# Substitution by substitution: a minibinder for a rotifer phosphatase

The starting design is an 85-residue minibinder that lays its second and third helices against a protein-tyrosine-phosphatase from Bdelloidea.

Target: MNSAAMANLNRMTFLMSISEITPQIFISGQMAATLEQVHKLGITYILNVAVESSAIVYPKHVKLEKFEISDFPTTPISNYFHTLTDKMHAHLNANKQHKVLVHCMAGISRSTTIVIAYLMRYLNLSLRDAYLLCKRHRPICFPNLGFWNQLISYEFQLKRENSVKIN

Starting binder: DEVDELLEEVKEIRKELEEGYAELMAKAKSKQKKKKLKEMFDLLFENIEEIFEALEEVEDDEEIEEIKEHLKLVKKMFNYIKKVY

Helix 2 runs from the target loop holding Asp71 and Phe72, past Met105, to the target's N-terminal helix. Helix 3 lies alongside, covering the target's Met12, Met16 and Met31. All structures and effects here come from computer prediction, not measurement.

## Trial 1: Y80W

Problem: Is Y80W expected to enhance or reduce affinity?

Solution: It is expected to enhance it greatly. In helix 3, Tyr80 packs against the target's Gln30 and Met31 and hydrogen-bonds to the Met31 backbone. Trp80 gives up that bond but keeps the packing and reaches target Met105, which binder Tyr85 largely releases. The larger ring probably covers this methionine-rich surface better. This becomes the working design.

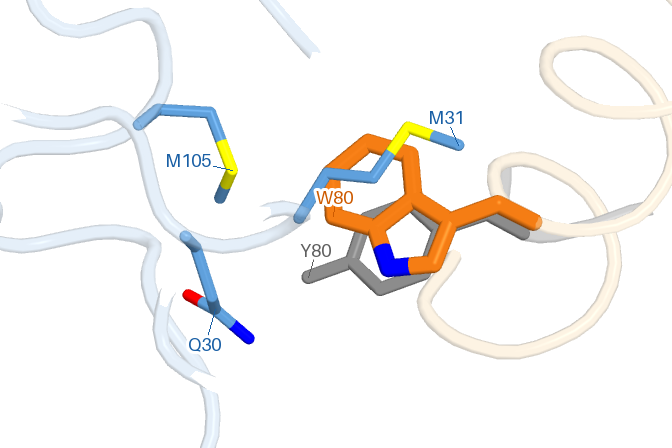
Y80W beside target Gln30, Met31 and Met105, with the old side chain gray, the new one orange and target residues blue. Throughout, dashed lines are the polar contacts of just the one model drawn; the text counts only contacts that most of the models share.

## Trial 2: Q32Y/E50I

Problem: True or false: Q32Y/E50I would boost affinity.

Solution: False; predicted affinity falls sharply. In helix 2, Gln32 nestles among the target's Val51, Glu52, Ser70, Asp71 and Phe72, hydrogen-bonding to Glu52 and the Asp71 backbone. Glu50, farther along, touches target Ala5. The variant has no reliable pose. Tyrosine may fit the glutamine's niche poorly, but either substitution could be responsible.

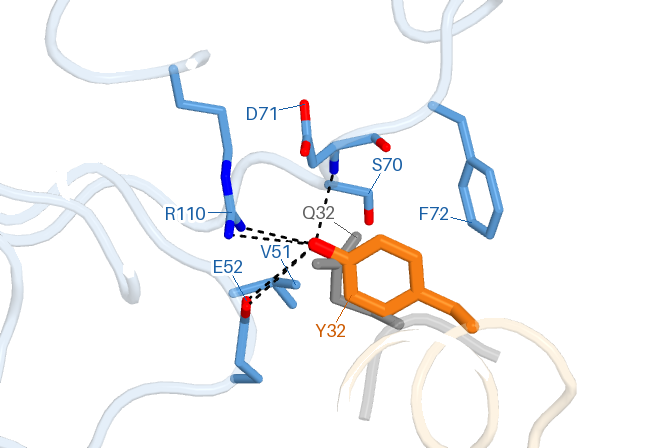
Q32Y among target Val51, Glu52, Ser70, Asp71, Phe72 and Arg110.

## Trial 3: H70E/L73M

Problem: Could H70E/L73M cost the binder some grip?

Solution: Yes, the modelled grip loosens. In helix 3, His70 rests on target Leu9, which Glu70 only grazes. Met73 keeps leucine's contact with target Met16 and adds Met12 and Thr13. A carboxylate is a poor partner for Leu9 and may outweigh that extra packing, though the effects cannot be separated.

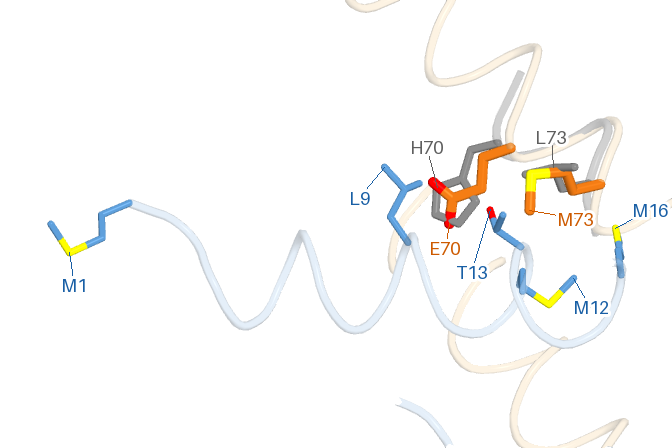
H70E and L73M with target Leu9, Met12, Thr13 and Met16.

## Trial 4: E39K

Problem: Should we expect E39K to raise or lower affinity?

Solution: Expect a large drop. Glu39, in helix 2, has no consistent target contact in the working design, yet with lysine the complex cannot be placed confidently. The contacts do not explain this.

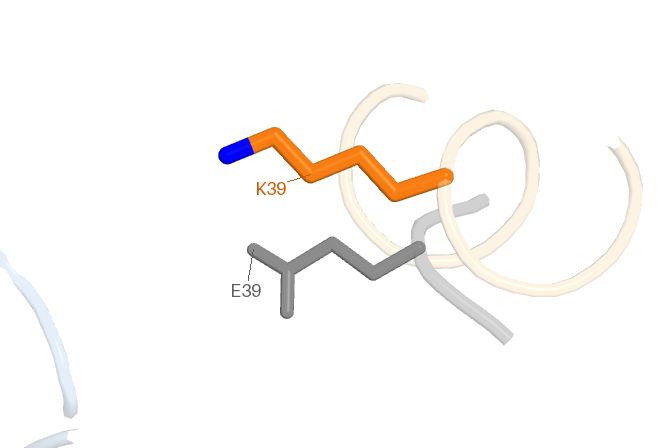
E39K, with no target residue close enough to draw.

## Trial 5: K35Q/E50Y

Problem: True or false: K35Q/E50Y would strengthen binding.

Solution: False; computed affinity drops steeply. Lys35, in helix 2, forms a salt bridge with target Asp71, hydrogen-bonds to its backbone and leans on Phe72. Neutral glutamine cannot keep the salt bridge, and no dependable pose emerges. The lost charge is a plausible cause, but the bulky Tyr50 near target Ala5 may contribute.

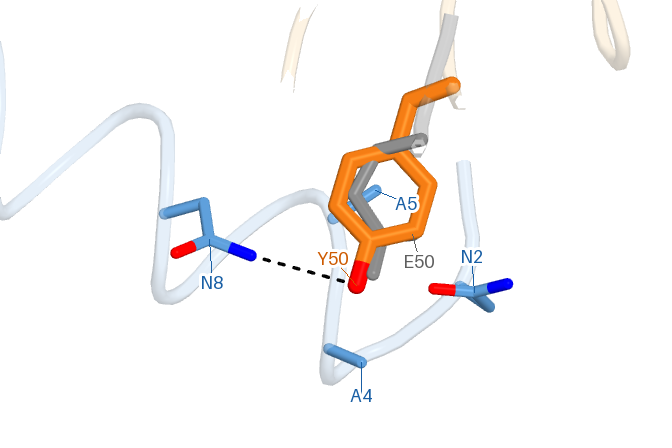
E50Y near target Asn2, Ala4, Ala5 and Asn8.

## Trial 6: Q32M/K36M

Problem: Could Q32M/K36M weaken the binder's hold?

Solution: Yes, the predicted hold is much weaker, and the pose is uncertain. Methionine lacks Gln32's hydrogen-bonding amide. One turn along helix 2, Lys36 touches the target's Glu52 and Met105 and pairs with Asp71, while sitting near the like-charged Arg110. Both polar side chains go together, so this trial cannot apportion the loss.

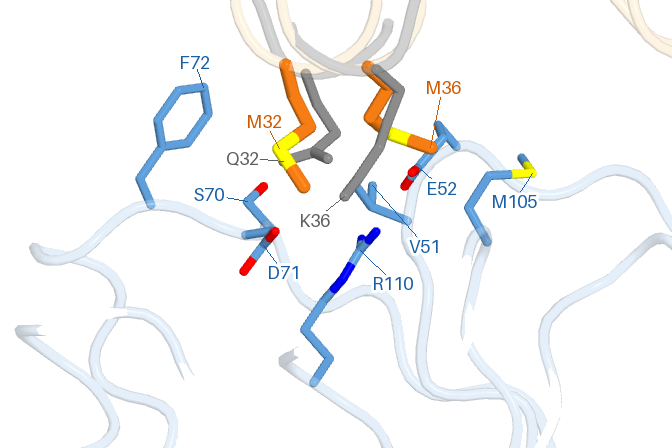
Q32M and K36M, laid onto the earlier design's pose, near target Glu52, Asp71, Met105 and Arg110.

## Trial 7: K76W

Problem: Is K76W expected to help or hurt affinity?

Solution: It is expected to hurt. In helix 3, Lys76 touches target Met31, and Trp76 adds Met16. However, the binder's Trp80 loses target Met105, which Tyr85 picks up again. A second big ring one turn away may disturb Trp80's seating.

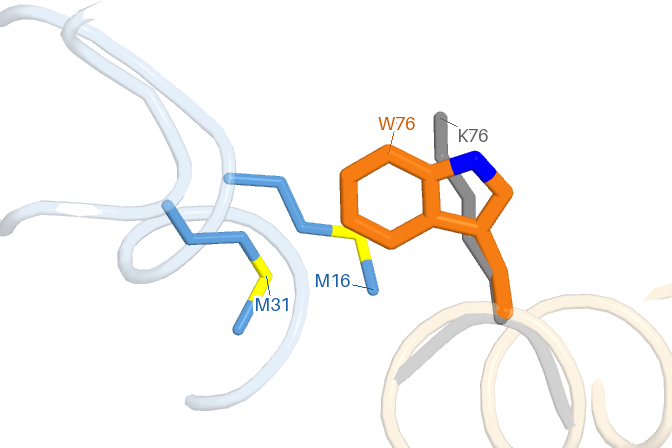
K76W against target Met16 and Met31.

## Trial 8: K35R

Problem: True or false: K35R would increase affinity.

Solution: False; predicted affinity plunges, leaving no trustworthy pose. Arginine keeps the positive charge, so charge alone seems insufficient. Lysine's slim chain and compact tip probably suit the target's Phe72 and Asp71 better than a broad guanidinium group does.

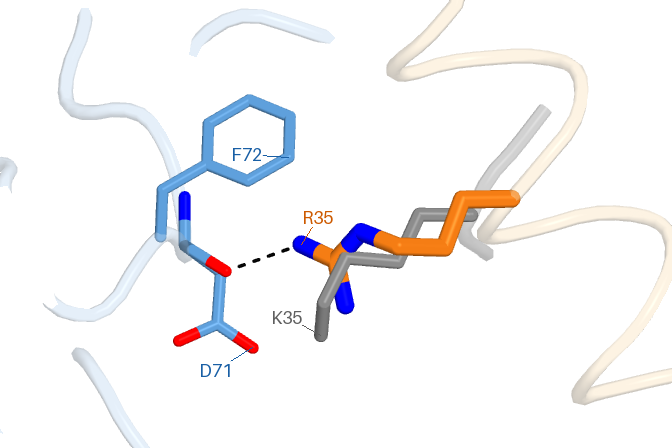
K35R beside target Asp71 and Phe72.

## Trial 9: Q32H/E50M

Problem: Could Q32H/E50M loosen the binder's grip?

Solution: Yes, the computed grip loosens greatly, with no settled pose. Histidine can hydrogen-bond, but its rigid ring may not reach the target's Glu52 and Asp71 as glutamine does. Replacing Glu50 with methionine beside target Ala5 leaves the cause ambiguous.

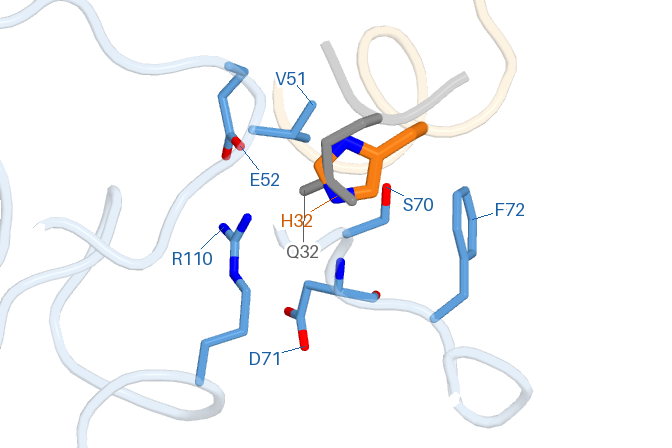
Q32H among target Val51, Glu52, Ser70, Asp71, Phe72 and Arg110.

## Trial 10: Q32K/Y85W

Problem: Is Q32K/Y85W expected to enhance or reduce affinity?

Solution: It is expected to reduce it severely, and the binder's placement becomes unreliable. Lysine might seem suited to the target's acidic Glu52 and Asp71, but it differs from glutamine in length and bonding geometry. The terminal Tyr85 only brushes target Glu52 and Met105, making position 32 the likelier, though unproven, cause.

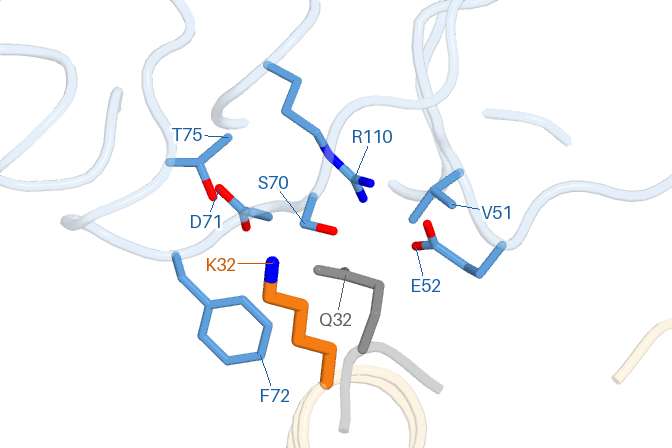
Q32K, laid onto the earlier design's pose, near target Glu52, Asp71 and Phe72.

## Trial 11: Q32R/L43F

Problem: True or false: Q32R/L43F would improve affinity.

Solution: False; modelled affinity goes down. Phe43, midway along helix 2, keeps leucine's contacts with the target's Arg11, Met12 and Leu15. Arg32 merely skims target Val51 and Glu52, and binder Lys35 loses Asp71 and Phe72, although Lys36 gains a salt bridge to Glu52. Arginine may be prying this end loose, but it is not tested alone.

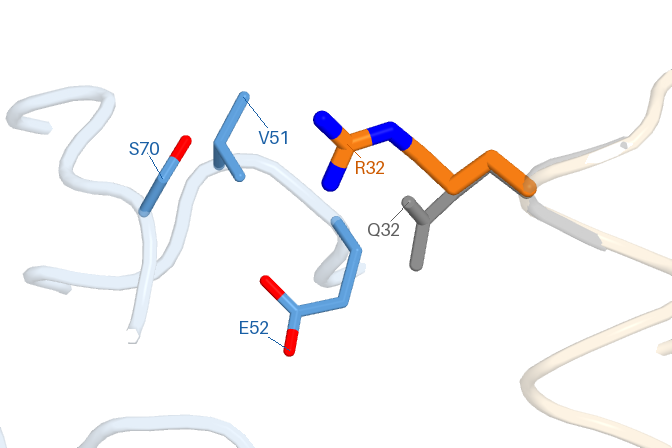
Q32R near target Val51, Glu52 and Ser70, with the old binder laid onto the new pose.

## Trial 12: K36M/E50S

Problem: Could K36M/E50S cost the binder some of its hold?

Solution: No, the predicted hold tightens. Met36 gives up the salt bridge to target Asp71 but stays on Met105 and removes a positive charge near Arg110. Ser50 keeps target Ala5 and hydrogen-bonds to Asn8, while binder Asn47 gains a bond to the Asn8 backbone. Either substitution could supply the gain, and both join the working design. Since Met36 is tolerated here, Q32M looks the likelier problem in trial 6.

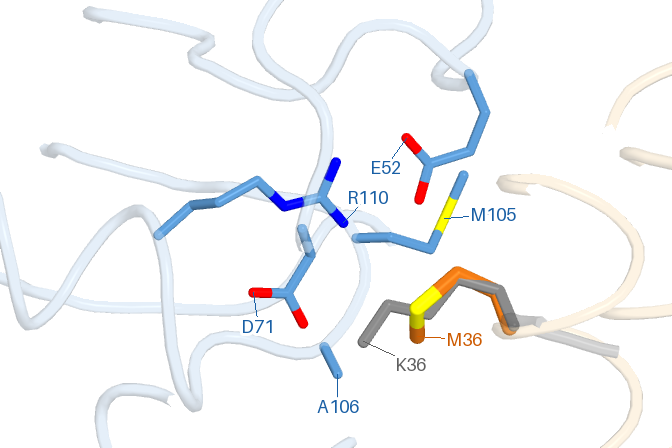
K36M with target Glu52, Asp71, Met105, Ala106 and Arg110.

## Trial 13: M77F

Problem: Should we expect M77F to raise or lower affinity?

Solution: Expect it to fall. Met77, in helix 3, lies against the target's Met12, Leu15 and Met16. Phe77 keeps Met12 and Leu15 but trades Met16 for Met31. Both side chains are hydrophobic, so methionine's flexibility may be what suits this patch.

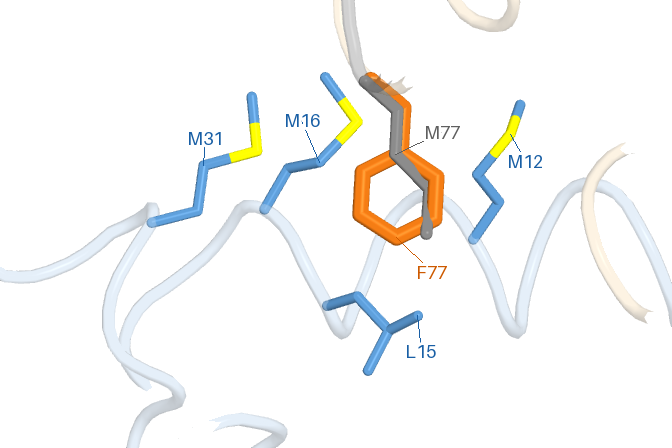
M77F among target Met12, Leu15, Met16 and Met31.

## Trial 14: Q32P

Problem: True or false: Q32P would boost affinity.

Solution: False; predicted affinity collapses, along with confidence in the pose. Proline cannot supply glutamine's hydrogen bonds to the target's Glu52 and Asp71, and it may also distort helix 2. Here the loss traces to position 32 alone.

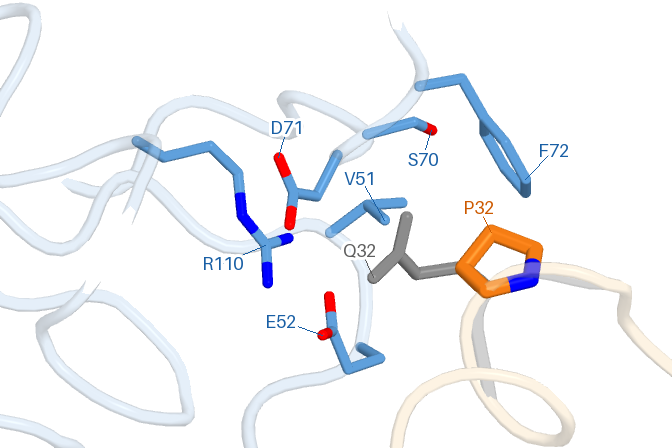
Q32P among target Val51, Glu52, Ser70, Asp71, Phe72 and Arg110.

## Trial 15: M40F/E63D

Problem: Could M40F/E63D weaken the binder's grip?

Solution: No, the computed grip strengthens. In helix 2, Met40 touches target Met105, whereas Phe40 also reaches Leu15 and Ala106. Position 63, in helix 3, makes no lasting target contact with either side chain. Fuller hydrophobic packing is the likely explanation, although M40F is not isolated. Both enter the working design.

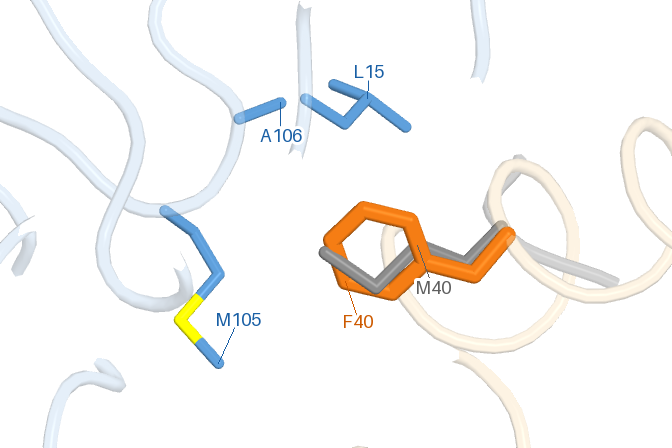
M40F against target Leu15, Met105 and Ala106.

## Trial 16: M36R/S50Y

Problem: Is M36R/S50Y expected to enhance or reduce affinity?

Solution: It is expected to reduce it greatly. Met36 packs on the target's Glu52 and Met105. Arg36 forms salt bridges with Glu52 and Asp71 but brings positive charge back near Arg110. Tyr50 extends beyond target Ala5 to Ala4 and hydrogen-bonds to Asn8. Meanwhile, binder Gln32 loses its bond to Glu52, and Asn47 its bonds to the Asn8 and Leu9 backbone. The new contacts may come at the expense of better ones, with either substitution responsible.

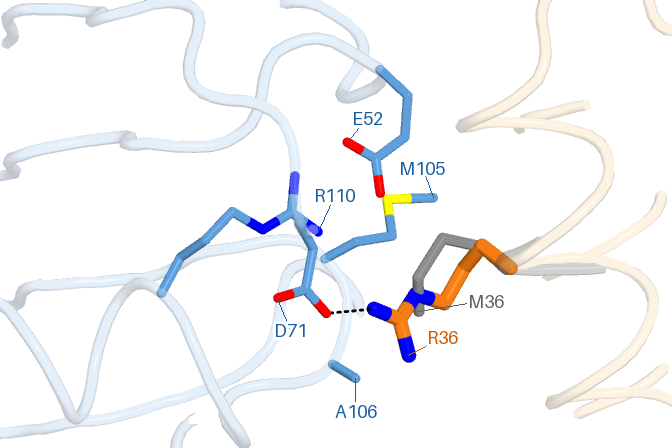
M36R with target Glu52, Asp71, Met105, Ala106 and Arg110.

## What this target wants

The best design, from trial 15, carries K36M/M40F/E50S/E63D/Y80W. It has a confidently modelled interface and is predicted to bind far better than the start.

Final binder: DEVDELLEEVKEIRKELEEGYAELMAKAKSKQKKKMLKEFFDLLFENIESIFEALEEVEDDEDIEEIKEHLKLVKKMFNWIKKVY

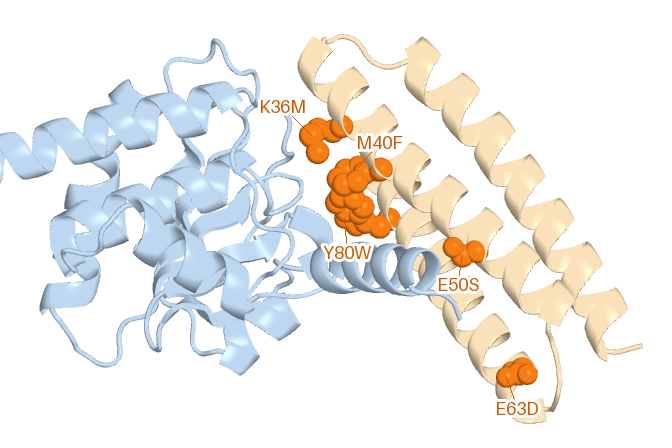
The final complex, target pale blue and binder pale orange, with side chains changed from the start as orange spheres.

The predictions favor a precise polar anchor at the target's Glu52, Asp71 and Phe72, supplied by binder Gln32 and Lys35. Every variant replacing either fares worse, even K35R.

In the middle, they favor hydrophobic side chains against the target's methionines and Leu15: tryptophan at binder position 80, flexible methionine at 77 and probably phenylalanine at 40, with Leu43, Leu73 and Val74 retained. Uncharged Met36 appears to suit the spot near target Arg110. Along the target's N-terminal helix, they lean toward keeping the binder's His70 and Asn47, with a small polar Ser50, though the evidence for positions 36, 50 and 70 comes from paired substitutions.

They disfavor large aromatics at binder positions 76 and 77, lysine at 39, and any added contact that unseats Gln32, Lys35 or Trp80.